# Nanobody variants against a Carnobacterium ASCH domain-containing protein

Target, an ASCH domain-containing protein from Carnobacterium: MINESAKELWENFNLQIPNLPSHYELLSFGDNESTANEAAALVLEGLKTARTTLLSEYEDNDRPVPQKGDYSIILDGNQQAIGVVQTLKVSIMPFDEVTDEIAYEEGEGDRTLTNWRKVYQPYFQHQCENKNQLFSTTMEIVCEQFELVYAA

Starting nanobody, numbered sequentially like the target: QVQLVESGGGLVQPGGSLRLSCAASGFSYGFGILPSMGWFRQAPGQGLEAVAAIGGFVGTTEYADSVKGRFTISRDNSKNTLYLQMNSLRAEDTAVYYCAAARALRRILGGEPDYWGQGTLVTVSS

Co-folded model of the target and the binder:
């Protein structure tokens, strides 16, 4: 199903930047409306400039891992497009090797690594449980760093 | 061409107050992005210290521990002006104060803004 809000945002962005690629990903954060809205606001403020995803989420869904230069449209909790981010860097590392820098760029709470682990370990555990898998802190995380390049 | 011009510096007694302004002009990120802005300071013989920062969309504020409760950062987007209200001033607040701007708030917080003003001197002395 086509997201009309995202299509309109992309068309408006394309008017500003000629020769954009024809493809983009849609990106929603968290697993509910409140979490998605909170994360979207952090992206717009420039406090959230990274996201972390289990590598298995890409592998199990036959999706390519993001690459530098890829565009993603950020959706809020109501599936409305609010901005475009461009991937600046992608790193893959075990959960237990995620750094203070990545936690800071995720932007949640006090932006510490301790808080990041408190939030993301249960989140990743839940995803693993939904697949009848056990979470391990040695599981690989895709750490995507990005920059807001357009806002509605 | 981006310009950041600070004003409002001067000599003030300890315990006094001062309001700094930063007139911003020439900003166009061209893409609906409101700049994040902040204040930095440099005391004689010291490195730059981030003092306060404010985001462009929500208006999230952050302060250095040394100024919390005494300084208030604010902005008026209709006038493209950033403010720093400084109360309960101390001798150790003596510094050149710089206005700064960036595309993203974390760049201000990380000490790597995109643009700097020329600075305004604040002297807190009896």
């Amino acid at each position: 199903m086509i997201n009309e809000s995202a299509k309109e945002l992309w068309e408006n962005f394309n008017l500003q930047i000629p020769n954009l690629p024809s493809h983009y990903e849609l990106l929603s954060f968290g697993d509910n409306e409140s979490t998605a809205n909170e994360a979207a606001a952090l992206v717009l403020e420039g406090l959230k400039t990274a996201r972390t995803t289990l590598l298995s989420e890409y592998e199990d869904n036959d999706r390519p891992v993001p690459q530098k230069g890829d565009y993603s449209i950020i959706l809020d909790g109501n599936q409305q497009a609010i901005g475009v981010v461009q991937t600046l860097k992608v790193s893959i590392m075990p959960f237990d090797e995620v750094t203070d820098e990545i936690a800071y760029e995720e932007g949640e709470g006090d932006r510490t690594l301790t808080n990041w682990r408190k939030v993301y370990q249960p989140y990743f555990q839940h995803q693993c449980e939904n697949k009848n898998q056990l979470f391990s802190t040695t599981m690989e995380i895709v750490c995507e760093q990005f920059e807001l390049v357009y806002a509605a | 061409q981006v310009q950041l011009v600070e004003s409002g510096g001067g000599l003030v007694q300890p315990g006094g107050s001062l309001r700094l302004s930063c007139a911003a002009s020439g900003f166009s990120y061209g893409f609906g992005i409101l700049p994040s802005m902040g204040w930095f300071r440099q005391a004689p013989g010291q490195g730059l210290e981030a003092v306060a920062a404010i985001g462009g969309f929500v208006g999230t504020t952050e302060y250095a521990d040394s100024v919390k409760g005494r300084f208030t950062i604010s902005r008026d987007n209709s006038k493209n002006t950033l403010y720093l209200q400084m109360n309960s001033l101390r001798a150790e607040d003596t510094a050149v104060y710089y206005c700064a701007a960036a595309r993203a708030l974390r760049r201000i917080l990380g000490g790597e803004p995109d643009y700097w003003g020329q600075g305004t001197l604040v002297t807190v002395s009896s």

All structures and binding effects here are computed, and none is measured.

## 1. Gly56 to Thr

Binder Gly56, in CDR2, hydrogen bonds through its backbone to target Glu45. On a quick pass, Gly56 to Thr seems binding-neutral in the prediction, and the starting design remains the current lead.

Thr56 keeps that bond, although the backbone bond between binder Leu105 and target Glu45 drops out. A contact made by the main chain probably gains little from an added side chain.

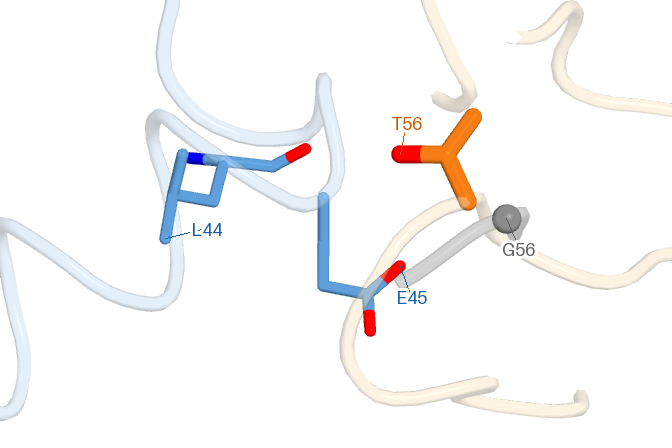
Close-up of Gly56 to Thr, with the old residue in gray, the new side chain in orange and target Leu44 and Glu45 in blue. In every panel, a dashed line is a polar contact in that particular model; the text goes by what most predictions agree on, which may be fewer bonds.

## 2. Gly32 to Ala

Binder Gly32, in CDR1, only grazes target Ala151. Predicted binding is examined for the Ala32 variant, and the result is a loss relative to the current lead. Gly32 stays.

The variant has no reliable placement on the target, so its contacts cannot be read. Glycine allows backbone angles that other residues disfavor, and the loop may depend on that freedom.

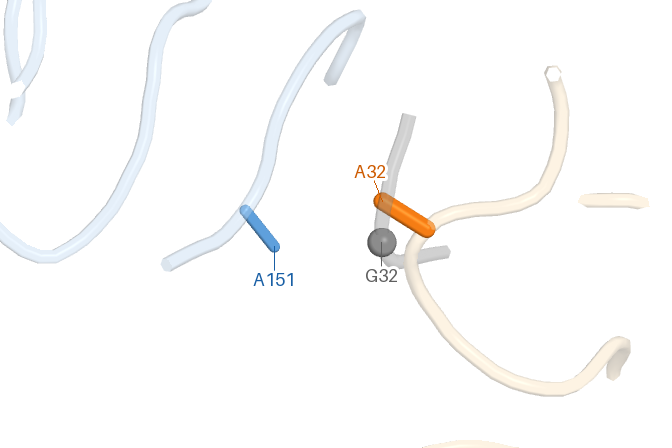
Gly32 to Ala, laid onto the earlier design's pose, with target Ala151.

## 3. Gly55 to Phe

Binder Gly55, in CDR2, makes marginal contact with target Glu45. With Phe at this position, predicted affinity decreases sharply relative to the current lead, and the change is dropped.

No dependable bound structure emerges. Position 55 directly precedes the stretch of binder backbone that holds target Glu45, so a bulky ring could crowd the glutamate or distort the turn around it.

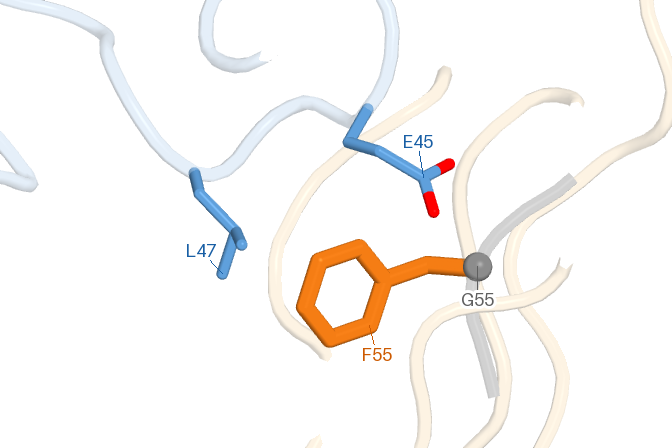
Gly55 to Phe, superposed on the earlier design's pose, with target Glu45 and Leu47.

## 4. Gly30 to Asn

Binder Gly30, in CDR1, has no consistent contact with the target. With Gly30 to Asn in place, the binder is predicted to underperform the current lead, which keeps its glycine.

The variant's placement is uncertain, and contacts do not explain the loss. An indirect effect on the shape of CDR1 is one possibility.

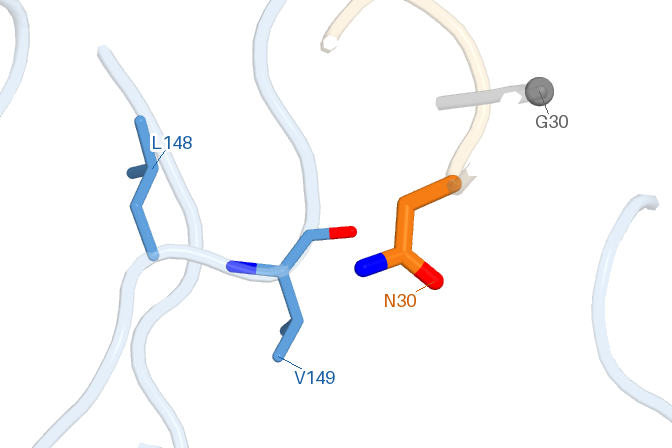
Close-up of Gly30 to Asn with target Leu148 and Val149.

## 5. Phe31 to Gly

Binder Phe31, in CDR1, rests against target Gln16, Ile17 and Tyr150, and its backbone hydrogen bonds to that of target Ala151. The computed outcome of Phe31 to Gly is a more stable complex, and this design becomes the current lead.

Gly31 keeps the bond to target Ala151 and gives up the ring's packing, so the contacts alone do not account for the gain. The backbone bond may be what matters here, and glycine may let the loop form it with less strain.

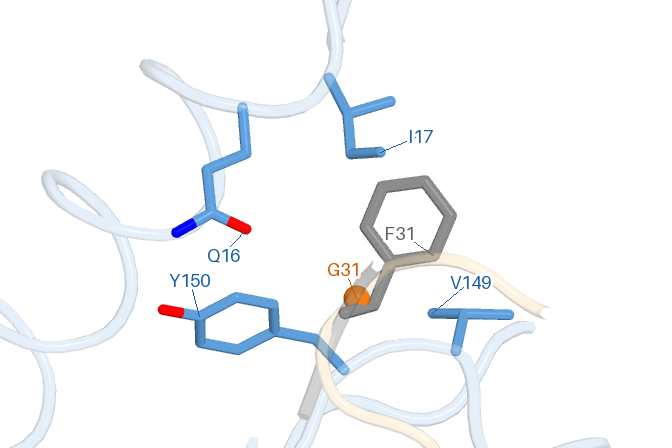
Close-up of Phe31 to Gly with target Gln16, Ile17, Val149 and Tyr150.

## 6. Val58 to Thr

Binder Val58, in CDR2, lies against target Glu45 and also makes a backbone hydrogen bond to it. A quick computed pass on Val58 to Thr suggests that it hurts binding badly. The current lead keeps Val58.

The variant cannot be placed with confidence. Threonine has nearly the shape of valine but trades a methyl for a hydroxyl, which points to polarity as the likely problem. The hydroxyl might shed water without finding a partner, or disturb the loop's own hydrogen bonds.

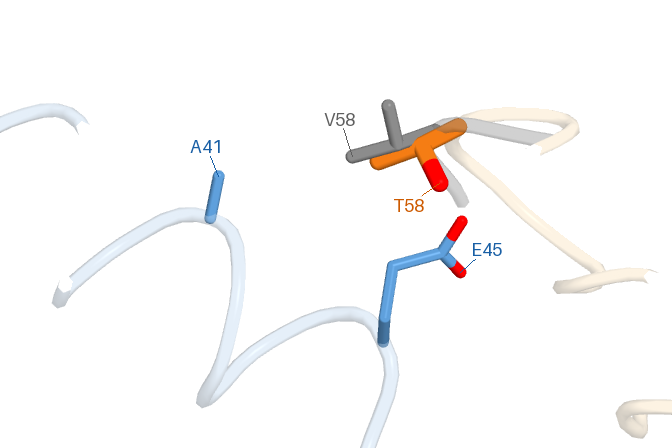
Val58 to Thr, laid onto the earlier design's pose, with target Ala41 and Glu45.

## 7. Arg106 to Tyr

Binder Arg106, in CDR3, forms a salt bridge with target Glu105, a hydrogen bond to Thr49 and a backbone-to-backbone bond with Gly46. It also lies along target Thr49, Tyr104 and Glu105. For the Tyr106 variant, the result is a large loss in predicted binding relative to the current lead, and Arg106 stays.

No trustworthy pose is available. Tyrosine can pack and hydrogen bond, but it is neutral and much less flexible, so it probably cannot serve the same set of partners.

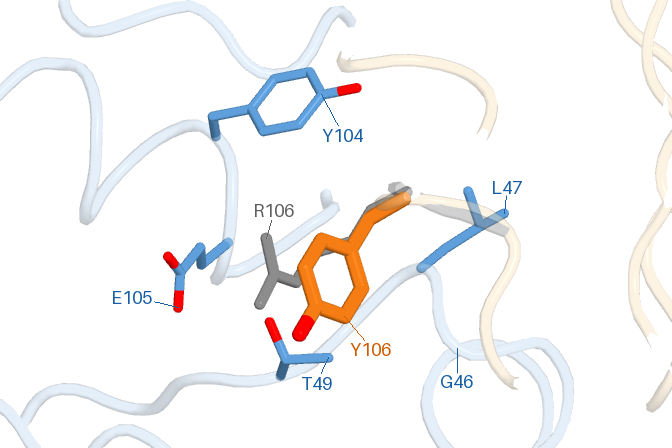
Arg106 to Tyr, overlaid on the earlier design's pose, with target Gly46, Leu47, Thr49, Tyr104 and Glu105.

## 8. Arg106 to Leu

Leucine now replaces the same binder arginine, which reaches from target Gly46 and Thr49 to Tyr104 and Glu105. Modelled affinity falls far below that of the current lead, so the arginine is retained.

The bound arrangement is again unresolved. Leucine mimics only the nonpolar stem of arginine. Since aromatic and aliphatic replacements both fare poorly, the site likely needs arginine's reach and its charged, hydrogen-bonding tip.

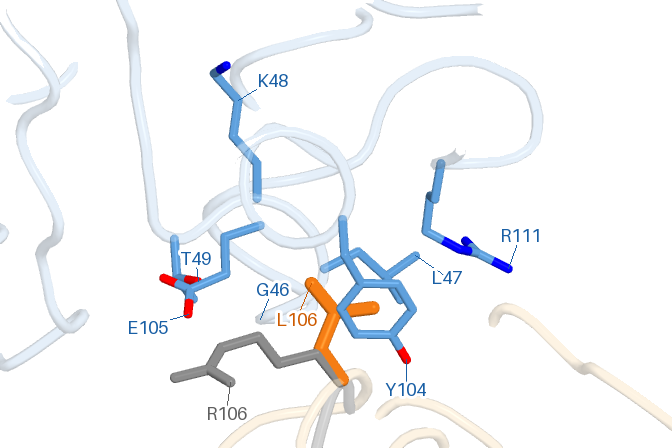
Arg106 to Leu, laid onto the earlier design's pose, with target residues including Gly46, Thr49, Tyr104 and Glu105.

## 9. Phe57 to His

In the current lead, binder Phe57 in CDR2 contacts target Leu44, Leu148 and Ala151, while its backbone bonds to target Glu45. With Phe57 to His in place, the binder is predicted to outperform that lead. The new lead carries Gly31 and His57.

His57 keeps the contact with target Leu44 and the bond to Glu45, but no longer packs against Leu148 or Ala151. Binder Arg106 also loses its packing against target Thr49. No new contact explains the gain, though a smaller, more polar ring may sit more easily here.

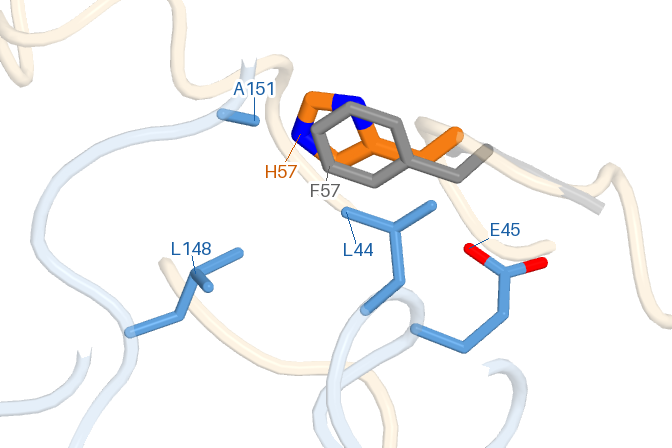
Close-up of Phe57 to His with target Leu44, Glu45, Leu148 and Ala151.

## 10. Ile33 to Asp

Binder Ile33, in CDR1, sits against Leu148, Val149 and Tyr150 on the target's C-terminal strand. Ile33 to Asp is predicted to destabilize the complex severely and is not carried forward.

The variant settles into no reliable pose. Aspartate is costly to strip of water and offers little nonpolar surface, which probably makes it a poor match for this hydrophobic stretch.

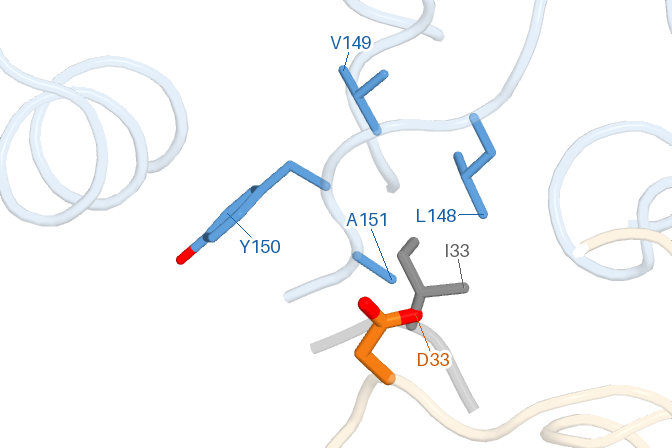
Ile33 to Asp, superposed on the earlier design's pose, with target Leu148, Val149, Tyr150 and Ala151.

## 11. Leu109 to Phe

Binder Leu109, in CDR3, lightly brushes target Leu47, Tyr104 and Arg111. On a quick pass, Leu109 to Phe seems neutral for predicted binding, and the current lead stands.

Phe109 only skims target Tyr104. Nearby, binder Arg106 regains packing against target Thr49 and loses it against Tyr104. Position 109 appears peripheral, with neither hydrophobic side chain engaged enough to make a difference.

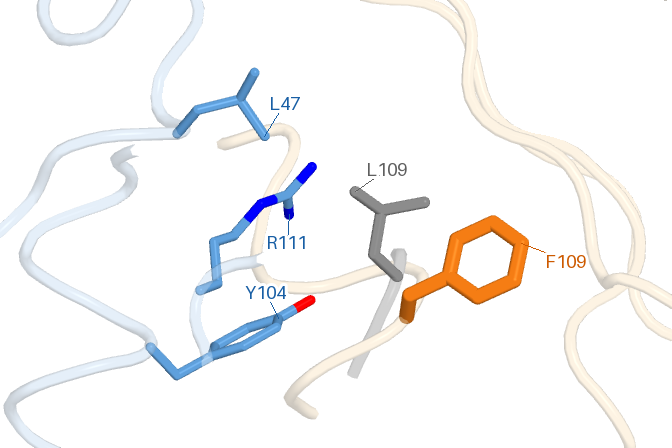
Close-up of Leu109 to Phe with target Leu47, Tyr104 and Arg111.

## 12. Gly110 to Asp

Binder Gly110, in CDR3, is just within reach of target Tyr104. Predicted binding is examined for the Asp110 variant, and the result is a gain over the current lead. Asp110 joins Gly31 and His57 in the new lead.

Asp110 hydrogen bonds to target Tyr104 and packs against it. Binder Arg106 gains a bond to the backbone of target Leu47 and packing against Thr49, while losing its Gly46 bond and Glu105 salt bridge. Binder Arg103 stops packing against target Glu147. A carboxylate is a good acceptor for a tyrosine hydroxyl, and this pairing plausibly helps outweigh the losses. The Glu105 salt bridge itself appears dispensable.

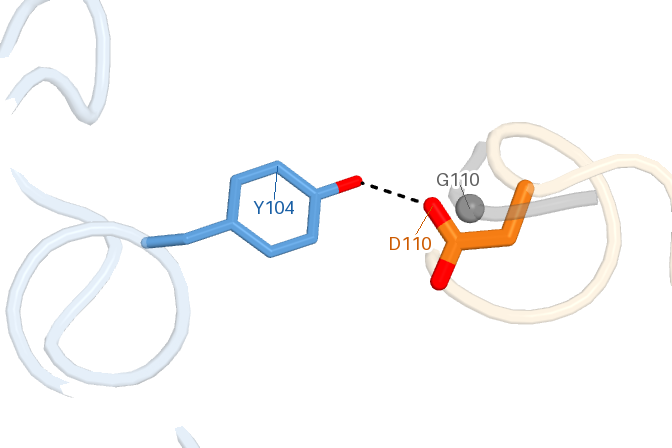
Close-up of Gly110 to Asp with target Tyr104.

## 13. Gly32 to Lys

Binder Gly32 still makes only faint contact with target Ala151. With Lys at this position, computed affinity decreases relative to the current lead, and Gly32 is kept.

Lys32 bonds backbone to backbone with target Ala151 and touches Ala152, but binder Gly31 loses its own bond to Ala151. Binder Ile33 and Thr60 gain packing against target Ala151 and Leu47, respectively, and binder Arg106 trades its bond to target Leu47 for one to Gly46. The added contacts do not bring a better outcome. As with alanine, a side chain here probably shifts CDR1 out of its preferred shape.

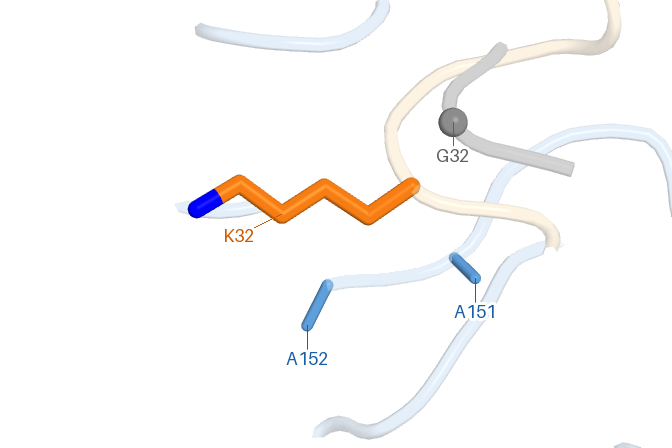
Close-up of Gly32 to Lys with target Ala151 and Ala152.

## 14. Val58 to Glu

Binder Val58 now rests against target Ala41 and Glu45 and retains its backbone bond to Glu45. With Val58 to Glu in place, the binder is expected to underperform the current lead, so valine stays.

Glu58 makes the same contacts, which leaves the loss unexplained by contacts alone. Repulsion from the negative charge of target Glu45 is a likely contributor. Together with the threonine result, this suggests a preference for a nonpolar side chain against the helix.

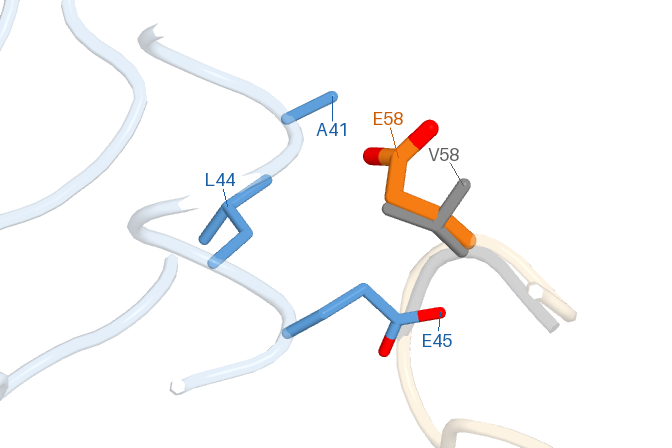
Close-up of Val58 to Glu with target Ala41, Leu44 and Glu45.

## 15. Asp110 to Tyr

Binder Asp110 both touches and hydrogen bonds to target Tyr104. The modelled outcome of Asp110 to Tyr is a less stable complex, and the current lead keeps aspartate.

Tyr110 packs against target Tyr104 without the hydrogen bond. Binder Arg106 recovers its bond to target Gly46 and its Glu105 salt bridge but releases Leu47. Binder Arg103 again meets target Glu147, while binder Val58 loses contact with target Ala41. Both glycine and tyrosine lack the hydrogen bond to Tyr104, which supports that bond as the source of aspartate's advantage.

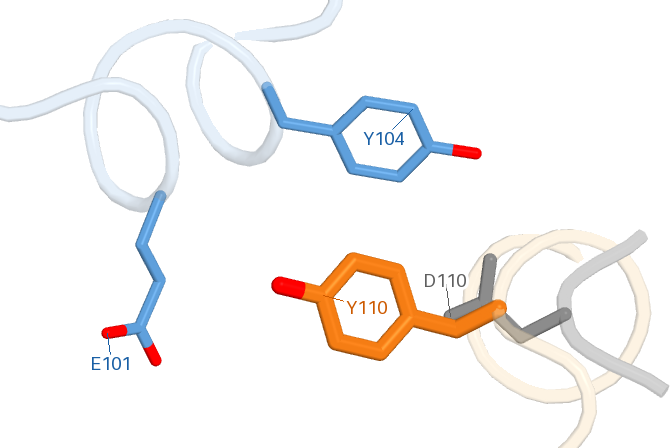
Close-up of Asp110 to Tyr with target Glu101 and Tyr104.

## Final design and what the predictions favor

Design 12 ranks highest, combining Phe31 to Gly, Phe57 to His and Gly110 to Asp. Its predicted binding is far better than that of the starting design, and its interface is modelled with confidence.

Final sequence: QVQLVESGGGLVQPGGSLRLSCAASGFSYGGGILPSMGWFRQAPGQGLEAVAAIGGHVGTTEYADSVKGRFTISRDNSKNTLYLQMNSLRAEDTAVYYCAAARALRRILDGEPDYWGQGTLVTVSS

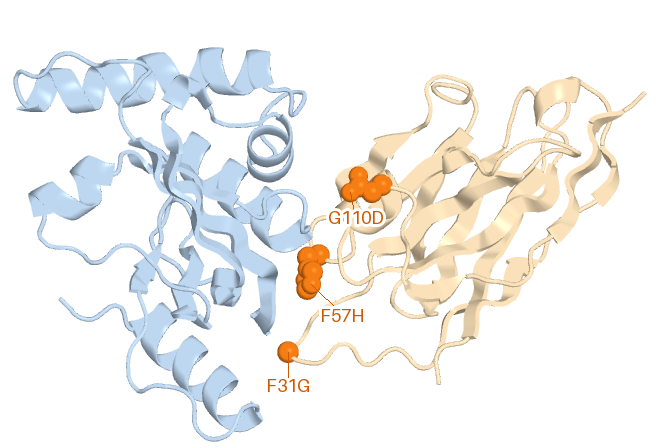
The whole final complex, with the target in pale blue, the binder in pale orange and side chains that differ from the start as orange spheres.

The predictions favor a binder that cradles target Glu45 with the CDR2 backbone from Gly56 through Thr60, supported by the backbone of Leu105 in CDR3. Around this site they prefer glycine to a bulky ring at binder position 55, histidine to phenylalanine at 57, and nonpolar valine at 58. Binder Glu62 forms a salt bridge with target Arg111, although no variant tests its worth.

Along the target's C-terminal strand, they favor hydrophobic Ile33 on the binder, preceded by glycines at 30, 31 and 32. In the final model, the Gly31 backbone bonds to target Gln16 and Ala151. In CDR3, they favor a long, positively charged Arg106 reaching target Leu47, Thr49, Tyr104 and Glu105, and a compact hydrogen-bond acceptor, Asp110, facing target Tyr104. Threonine at binder position 56 and phenylalanine at 109 are tolerated without predicted benefit.

The changes the predictions most strongly disfavor are phenylalanine at 55, aspartate at 33, threonine at 58, and tyrosine or leucine at 106. They also argue against asparagine at 30, alanine or lysine at 32, glutamate at 58 and tyrosine at 110.